Side-chain swaps in a minibinder against a DUF5082 protein

The target is a DUF5082 domain-containing protein from Agrilactobacillus, or possibly one domain of it, and the binder is an 82-residue minibinder. Every complex here is a computed model, and every binding outcome is a prediction drawn from such models, not a measurement.

Target sequence: MNKIQQKAVRYAQMINGLVQNLEDNQSDLNGDFEKLKKAVETDTVADIPSDDYWAIQEHFQRGTDSYKDQLNKLKKTPAPARVAGTQFNLVSAYQDFVDGCQAMVDSMQDNRTISKSAFAAAEKAQDEASEKISKYIQKLTQLM

Starting design: SEKAKKAIESFSSRLDELGVDKEQLDQLEAGLKELAEAGDFDEIFDVVDEVVDNLPEKSDPDKQRALLRIRKDFNNEIRALI

Predicted starting complex, target first:
């Protein structure tokens, strides 16, 4: 394989890992997210046992840190020139997603309360960024 | 050409001044320079449109006007070379 082909292969492998990381973390975090969201919507966060509350927070932080590591890989992997614009936009969308994930962790306060408005804003930010990430990954597949 | 590289550098610098992330701009600049060396100018225009059309800075009307001017200046500079 020549250098141009090697660059494209490495970039595609990084994108595949990024997709796998998104899918794995979503699957891993979903149960705790649904539990927390139900508690926020029904005003029963105080009924969550203390140890469970902290375990959920730590779980969300580990997922967020995993996304941050993947964002760094995305930023640092040289992209084929033909996808430079899509790469640029994917980095921006992924950054927004990571920020939304961190905002959701940050909505969980030390007194074991959750700001409803901060939680909802964080969820909305994650959902909007996720849509953009999917769009740009599809475009990468078409261009590559 | 050296003129195309200067136009790309100016485009990147002007986006940096609007607050666009420097690390992202450095990678974009490298990609645009590769396209210019290959003579793929239609792809350069497509890449620039894709980036500018999706910048969050567009939500600020003053920044949106600056973005449109930056793209117009860049396109004019590149078109003058081909």
């Amino acid at each position: 394989m020549n250098k141009i082909q090697q660059k494209a292969v490495r970039y595609a492998q990084m994108i595949n890992g990024l997709v796998q990381n998104l899918e794995d973390n979503q699957s891993d975090l979903n149960g705790d997210f649904e539990k927390l969201k139900k508690a926020v919507e029904t005003d029963t966060v105080a009924d969550i046992p203390s140890d469970d509350y902290w375990a959920i927070q730590e779980h969300f932080q580990r997922g967020t840190d995993s996304y941050k590591d993947q964002l760094n890989k995305l930023k640092k992997t040289p992209a084929p020139a033909r996808v430079a614009g899509t790469q640029f936009n994917l980095v921006s969308a992924y950054q927004d997603f990571v920020d939304g994930c961190q905002a959701m962790v940050d909505s969980m306060q030390d007194n074991r309360t959750i700001s409803k408005s901060a939680f909802a804003a964080a969820e909305k930010a994650q959902d909007e960024a996720s849509e953009k990430i999917s769009k740009y990954i599809q475009k990468l597949t078409q261009l590559m | 050409s050296e003129k195309a590289k200067k136009a790309i550098e100016s485009f990147s610098s002007r986006l940096d001044e609007l607050g666009v992330d420097k690390e992202q701009l450095d990678q974009l600049e490298a990609g645009l320079k590769e396209l210019a060396e290959a003579g793929d100018f239609d792809e350069i225009f497509d890449v620039v449109d894709e980036v500018v059309d999706n910048l969050p800075e567009k939500s600020d009307p003053d920044k949106q006007r600056a973005l449109l001017r930056i793209r117009k200046d860049f396109n004019n500079e590149i078109r003058a070379l081909i």

The binder sits against the target mainly through its second and third helices. Binder V20, Q24, L28, V51 and L55 gather around target F88, while L35 rests on target A81. Binder E34 and E50 form salt bridges with target K7 and K139, respectively, and E50 also hydrogen-bonds to target T86.

From here on, residues belong to the binder unless marked as the target's. Each mutant is built from the current lead, initially the starting design, and compared with it. Its swaps are carried forward only if it is predicted to be better.

Is binding lost with Q24W and L25F? Prediction: yes, it declines sharply. In helix 2, Q24 hydrogen-bonds to target S92 and the backbone of target F88, and touches target V91, while L25 only grazes that phenylalanine. The mutant cannot be placed reliably. Tryptophan may be too bulky for this polar contact, though neither swap is tested alone.

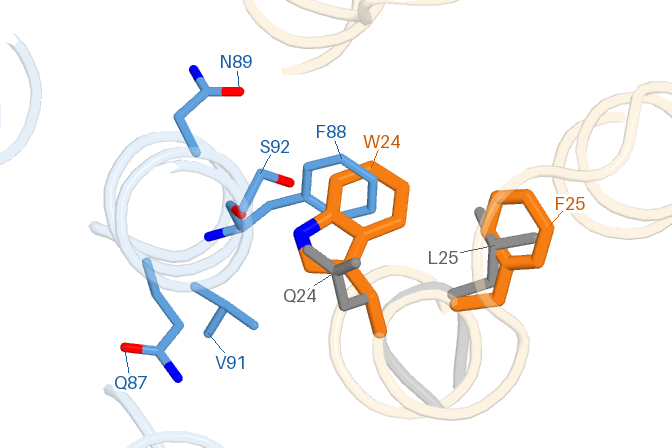
Q24W and L25F are overlaid on the earlier pose near target F88, V91 and S92, with old side chains gray, new ones orange and target residues blue. Dashes in these pictures mark polar contacts in a single prediction; the text goes by what most predictions agree on, which may be fewer bonds.

Is the L25F, E34D mutant better, worse or tied? Prediction: much worse. F25 lies more fully against target F88, but Q24 loses its hydrogen bonds. In helix 2, D34 gives up glutamate's salt bridge to target K7 and scarcely reaches target A81. Aspartate keeps the charge but is one carbon shorter, so reach may matter.

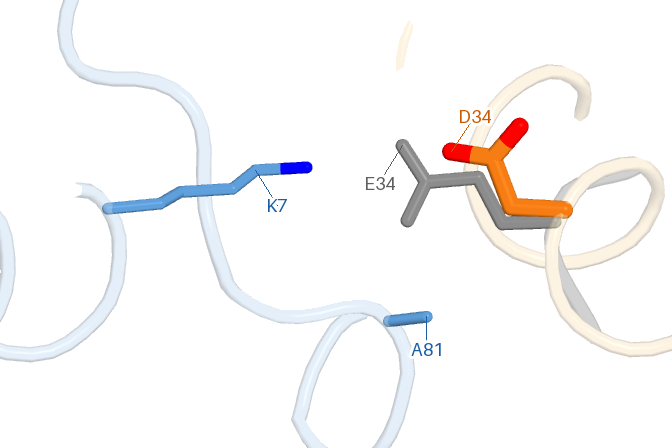
E34D is shown with target K7 and A81.

Is the D16L, K58R mutant expected to keep, gain or lose binding? Prediction: it is likely to gain. Neither position 16, in helix 1, nor position 58, in a loop, touches the target consistently before or after, so contacts do not explain the result. Both swaps enter the current lead.

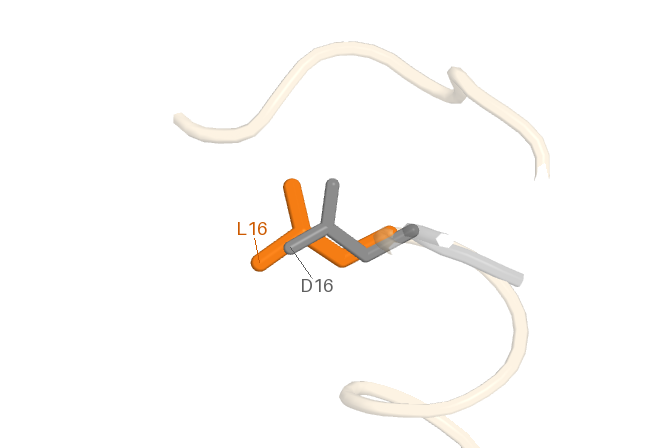
D16L is shown with no target residue close enough to draw.

Should the Q24I, L35A mutant count as a downgrade from the current lead? Prediction: yes, a large one. No dependable binding arrangement emerges. Isoleucine cannot make the side-chain hydrogen bonds of Q24, and alanine removes most of the helix 2 leucine that covers target A81. Either loss could be responsible.

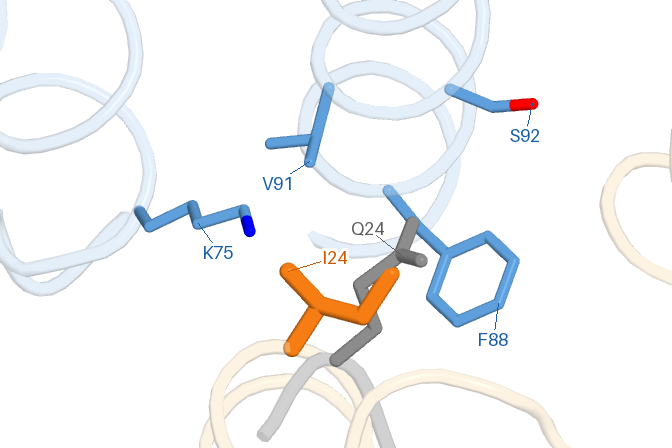
Q24I is shown with target K75, F88, V91 and S92.

Is the G31I, N54L mutant the better binder? Prediction: no, it is far worse. G31, in helix 2, lies just within reach of target A81 and A84. N54, in helix 3, touches target N89 and hydrogen-bonds to target Y136. The mutant's placement is uncertain, but branched isoleucine may crowd the alanines, and leucine has no polar group for the tyrosine.

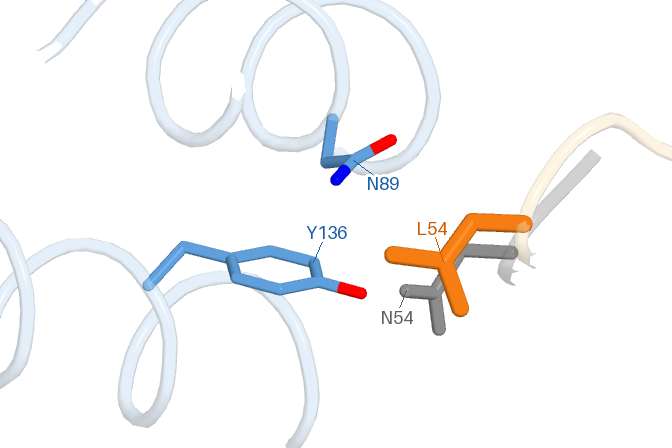
N54L is shown with target N89 and Y136.

Would Q27R and E34P help or hurt the interaction? Prediction: they hurt greatly. In the current lead, Q27 of helix 2 hydrogen-bonds to target Q87 and the backbone of target T77. The mutant's model is too uncertain to read new contacts from. Proline is the likelier culprit, since it removes the charge facing target K7 and tends to break helices.

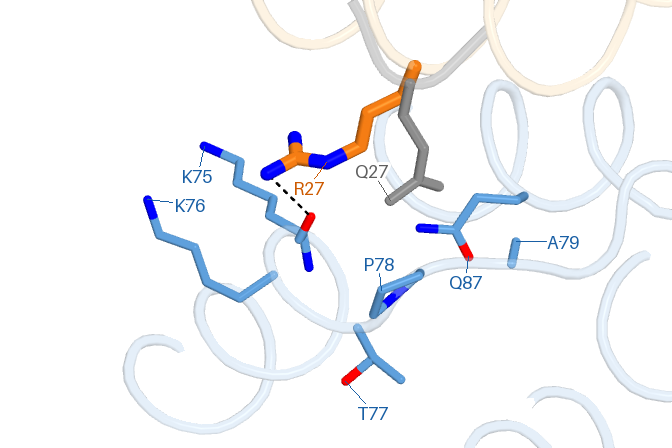
Q27R is shown with target K75, T77, A79 and Q87.

Does binding fall with Q27M and L55V? Prediction: yes, steeply. M27 trades glutamine's hydrogen bonds for nonpolar contact with target P78. The smaller V55, in the loop after helix 3, still touches target F88, while E50 loses contact with target T86. Position 27 may need a hydrogen-bond donor, although weaker coverage of the ring could also contribute.

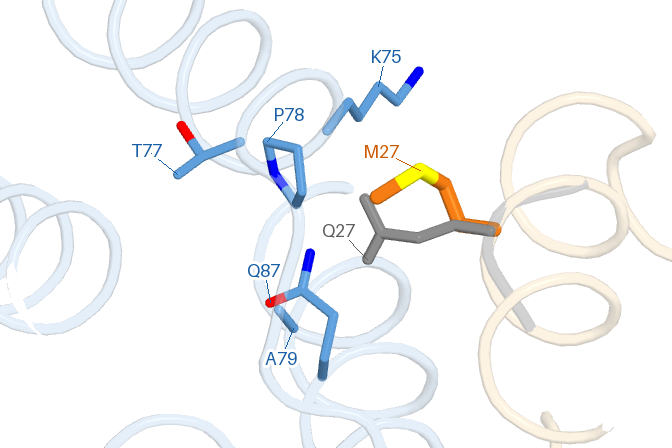
Q27M is shown with target T77, P78 and Q87.

Which label fits the Q27R, L67I mutant: better, worse or tie? Prediction: better. R27 gives up target Q87 but lies along target K75 and hydrogen-bonds to the backbone of target K75 and T77. Arginine's long, donor-rich side chain plausibly suits exposed carbonyls. Position 67, in helix 4, has no lasting target contact with either residue. The gain comes despite E23 leaving target K75 and E50 leaving target T86, and it strengthens the suspicion against E34P. Both swaps join the current lead.

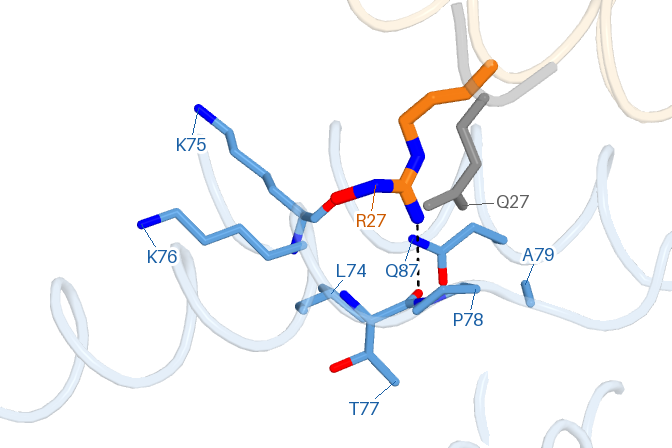
Q27R is shown with target K75, T77 and Q87.

Should the Q24N, E43R mutant keep, gain or lose binding? Prediction: it should gain. The shorter N24 drops the bond to target S92 but keeps the backbone bond to target F88 and the contact with target V91. In helix 3, E43 only brushes target R82, whereas R43 lies against it and hydrogen-bonds to its backbone, which may offset their like charges. L25 now meets target F88 and E50 bonds to target T86 again, though R27 loses its bond to target K75. Credit cannot be divided, and both swaps are carried forward.

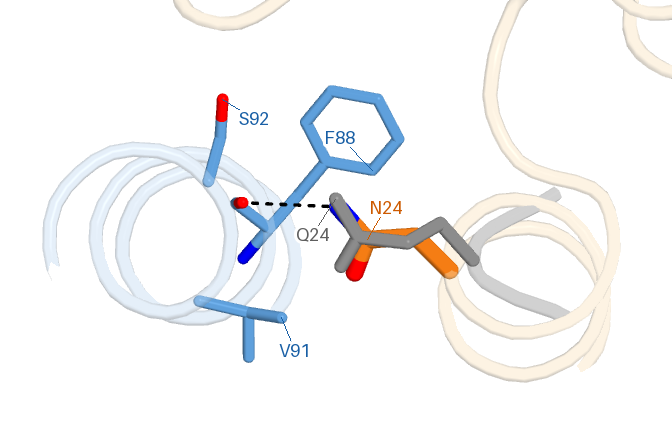
Q24N is shown with target F88, V91 and S92.

Is the L28R, L55P mutant a step down? Prediction: yes, a big one. L28, in helix 2, nestles against target A84 and F88, and L55 touches the same ring. The mutant finds no trustworthy position. Arginine probably brings charge into a nonpolar patch, while proline shortens the side chain and constrains the loop.

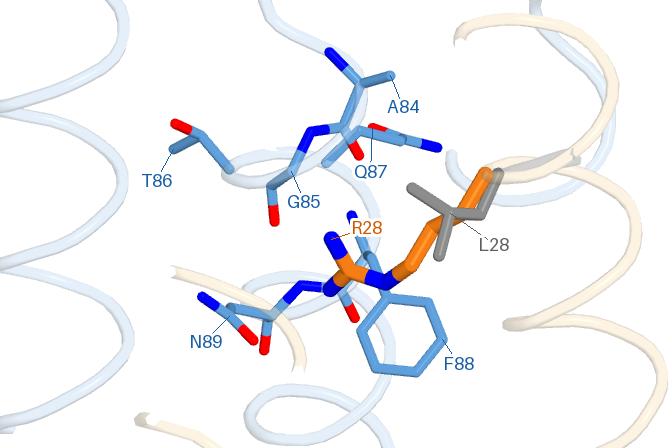
L28R is overlaid on the earlier pose near target A84, G85 and F88.

Does the N24D, E34R mutant bind better? Prediction: no, much worse. Its contacts cannot be modelled with confidence. Aspartate matches asparagine in size but cannot donate a hydrogen bond to the backbone of target F88. Arginine reverses the charge facing target K7. Both changes plausibly spoil a polar pairing.

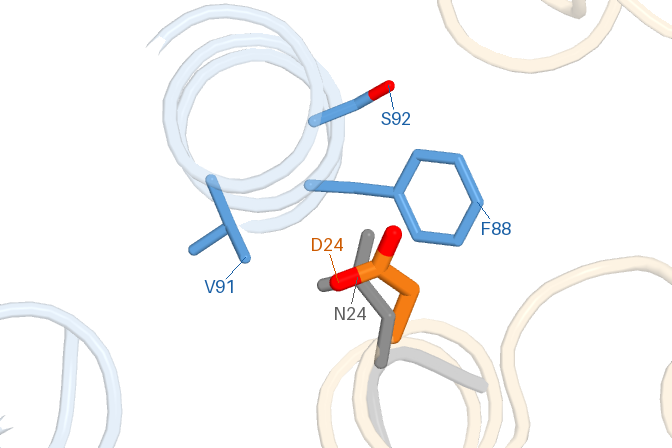
N24D is overlaid on the earlier pose near target F88, V91 and S92.

Do L28I and R43I help or hurt? Prediction: they hurt badly. I28 still touches target A84 and F88. I43 still touches target R82, shedding both the like charge and the backbone hydrogen bond, and E50 loses target T86. That last loss also occurs in the favored Q27R, L67I mutant, so the missing bond at 43 or isoleucine's different branching at 28 seems a likelier cause.

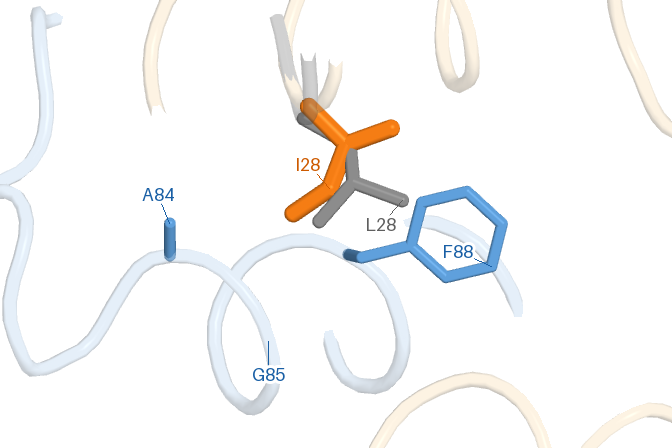
L28I is shown with target A84, G85 and F88.

Is binding lost with L35G and L55F? Prediction: yes, it drops heavily. G35 no longer holds target A81, and F55, despite its size, loses steady contact with target F88. L25 and V51 also lose contacts, and R43 its backbone bond. New hydrogen bonds from R27 to target K75 and from N54 to target K135 apparently cannot replace the lost packing.

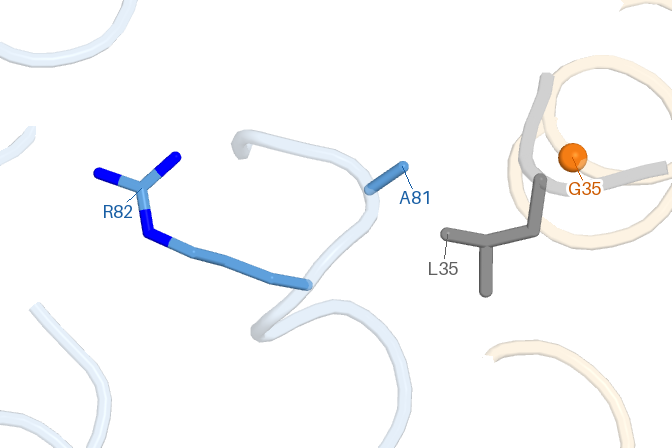
L35G is shown with target A81 and R82.

Is the G31N, N54E mutant better, worse or a tie? Prediction: roughly a tie. N31 fits against target A81 and A84, so there is some room there. E54 keeps asparagine's contacts with target N89 and Y136, including the hydrogen bond, and adds a salt bridge to target K135. E50 loses target T86, perhaps cancelling the gains. The current lead stays unchanged.

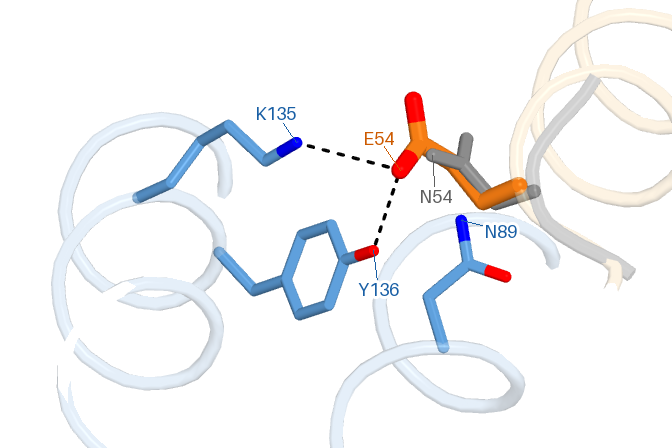
N54E is shown with target N89, K135 and Y136.

Is the L35F, L55F mutant likely to keep, gain or lose binding? Prediction: it is likely to lose a great deal. With rings replacing the leucines that touch target A81 and F88, no convincing complex forms. Hydrophobicity alone seems insufficient, but F55 is shared with the L35G mutant and could account for both results.

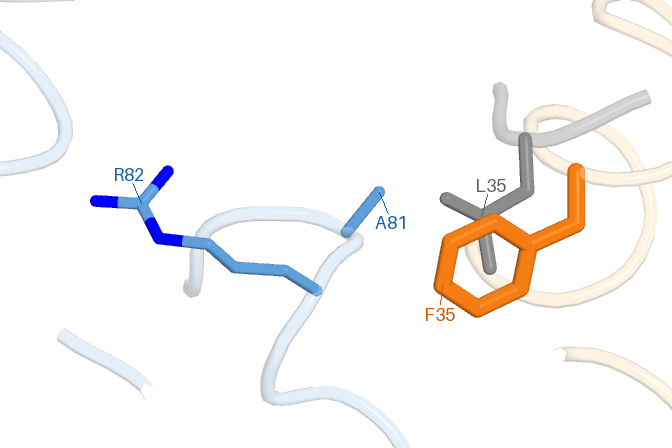
L35F is shown with target A81 and R82.

Would the L28V, L35K mutant be a downgrade? Prediction: yes, a severe one. Its position on the target is unresolved. Valine may fall short of target A84 and F88, where leucine reaches, and lysine puts a charge beside the nonpolar target A81.

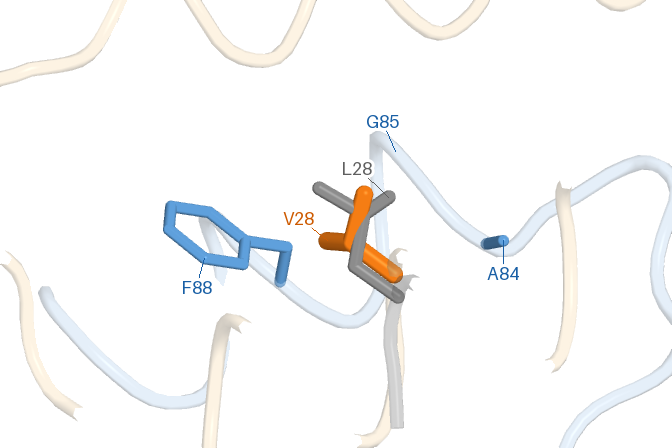
L28V is overlaid on the earlier pose near target A84, G85 and F88.

The best design overall carries D16L, Q24N, Q27R, E43R, K58R and L67I, and is predicted to bind far better than the start, with a confidently modelled interface.

Final design: SEKAKKAIESFSSRLLELGVDKENLDRLEAGLKELAEAGDFDRIFDVVDEVVDNLPERSDPDKQRAILRIRKDFNNEIRALI

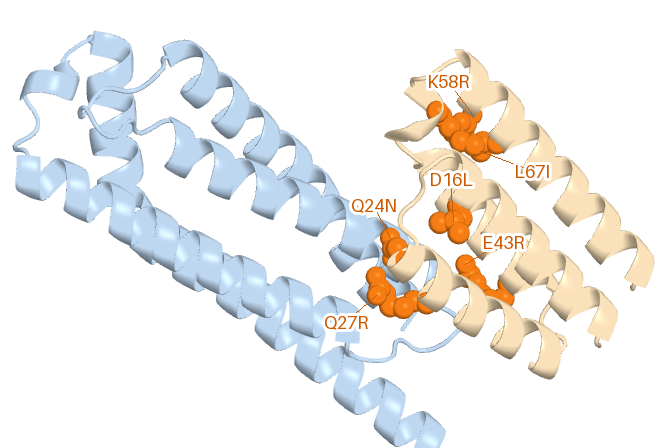
The final complex is shown with the target pale blue, the binder pale orange and side chains that differ from the start as orange spheres.

What does this target want? Because the swaps come in pairs, preferences at single positions remain inferences. The predictions favor aliphatic coverage of target F88, A84 and A81, with leucines at 25, 28, 35 and 55 alongside the untested V20, V47 and V51. Around that patch they favor an amide at 24 for the backbone of target F88, arginines at 27 and 43 beside target K75 and R82, and glutamate at 34 for target K7. Position 54 accepts asparagine or glutamate as a partner for target Y136, and 31 accepts glycine or asparagine. E50, never swapped, pairs with target K139, while its bond to target T86 appears dispensable.

The predictions disfavor resizing, rebranching or charging the interface leucines, putting proline at 34 or 55, shortening or reversing E34, and replacing the hydrogen-bonding side chains at 24, 27, 43 or 54 with nonpolar ones.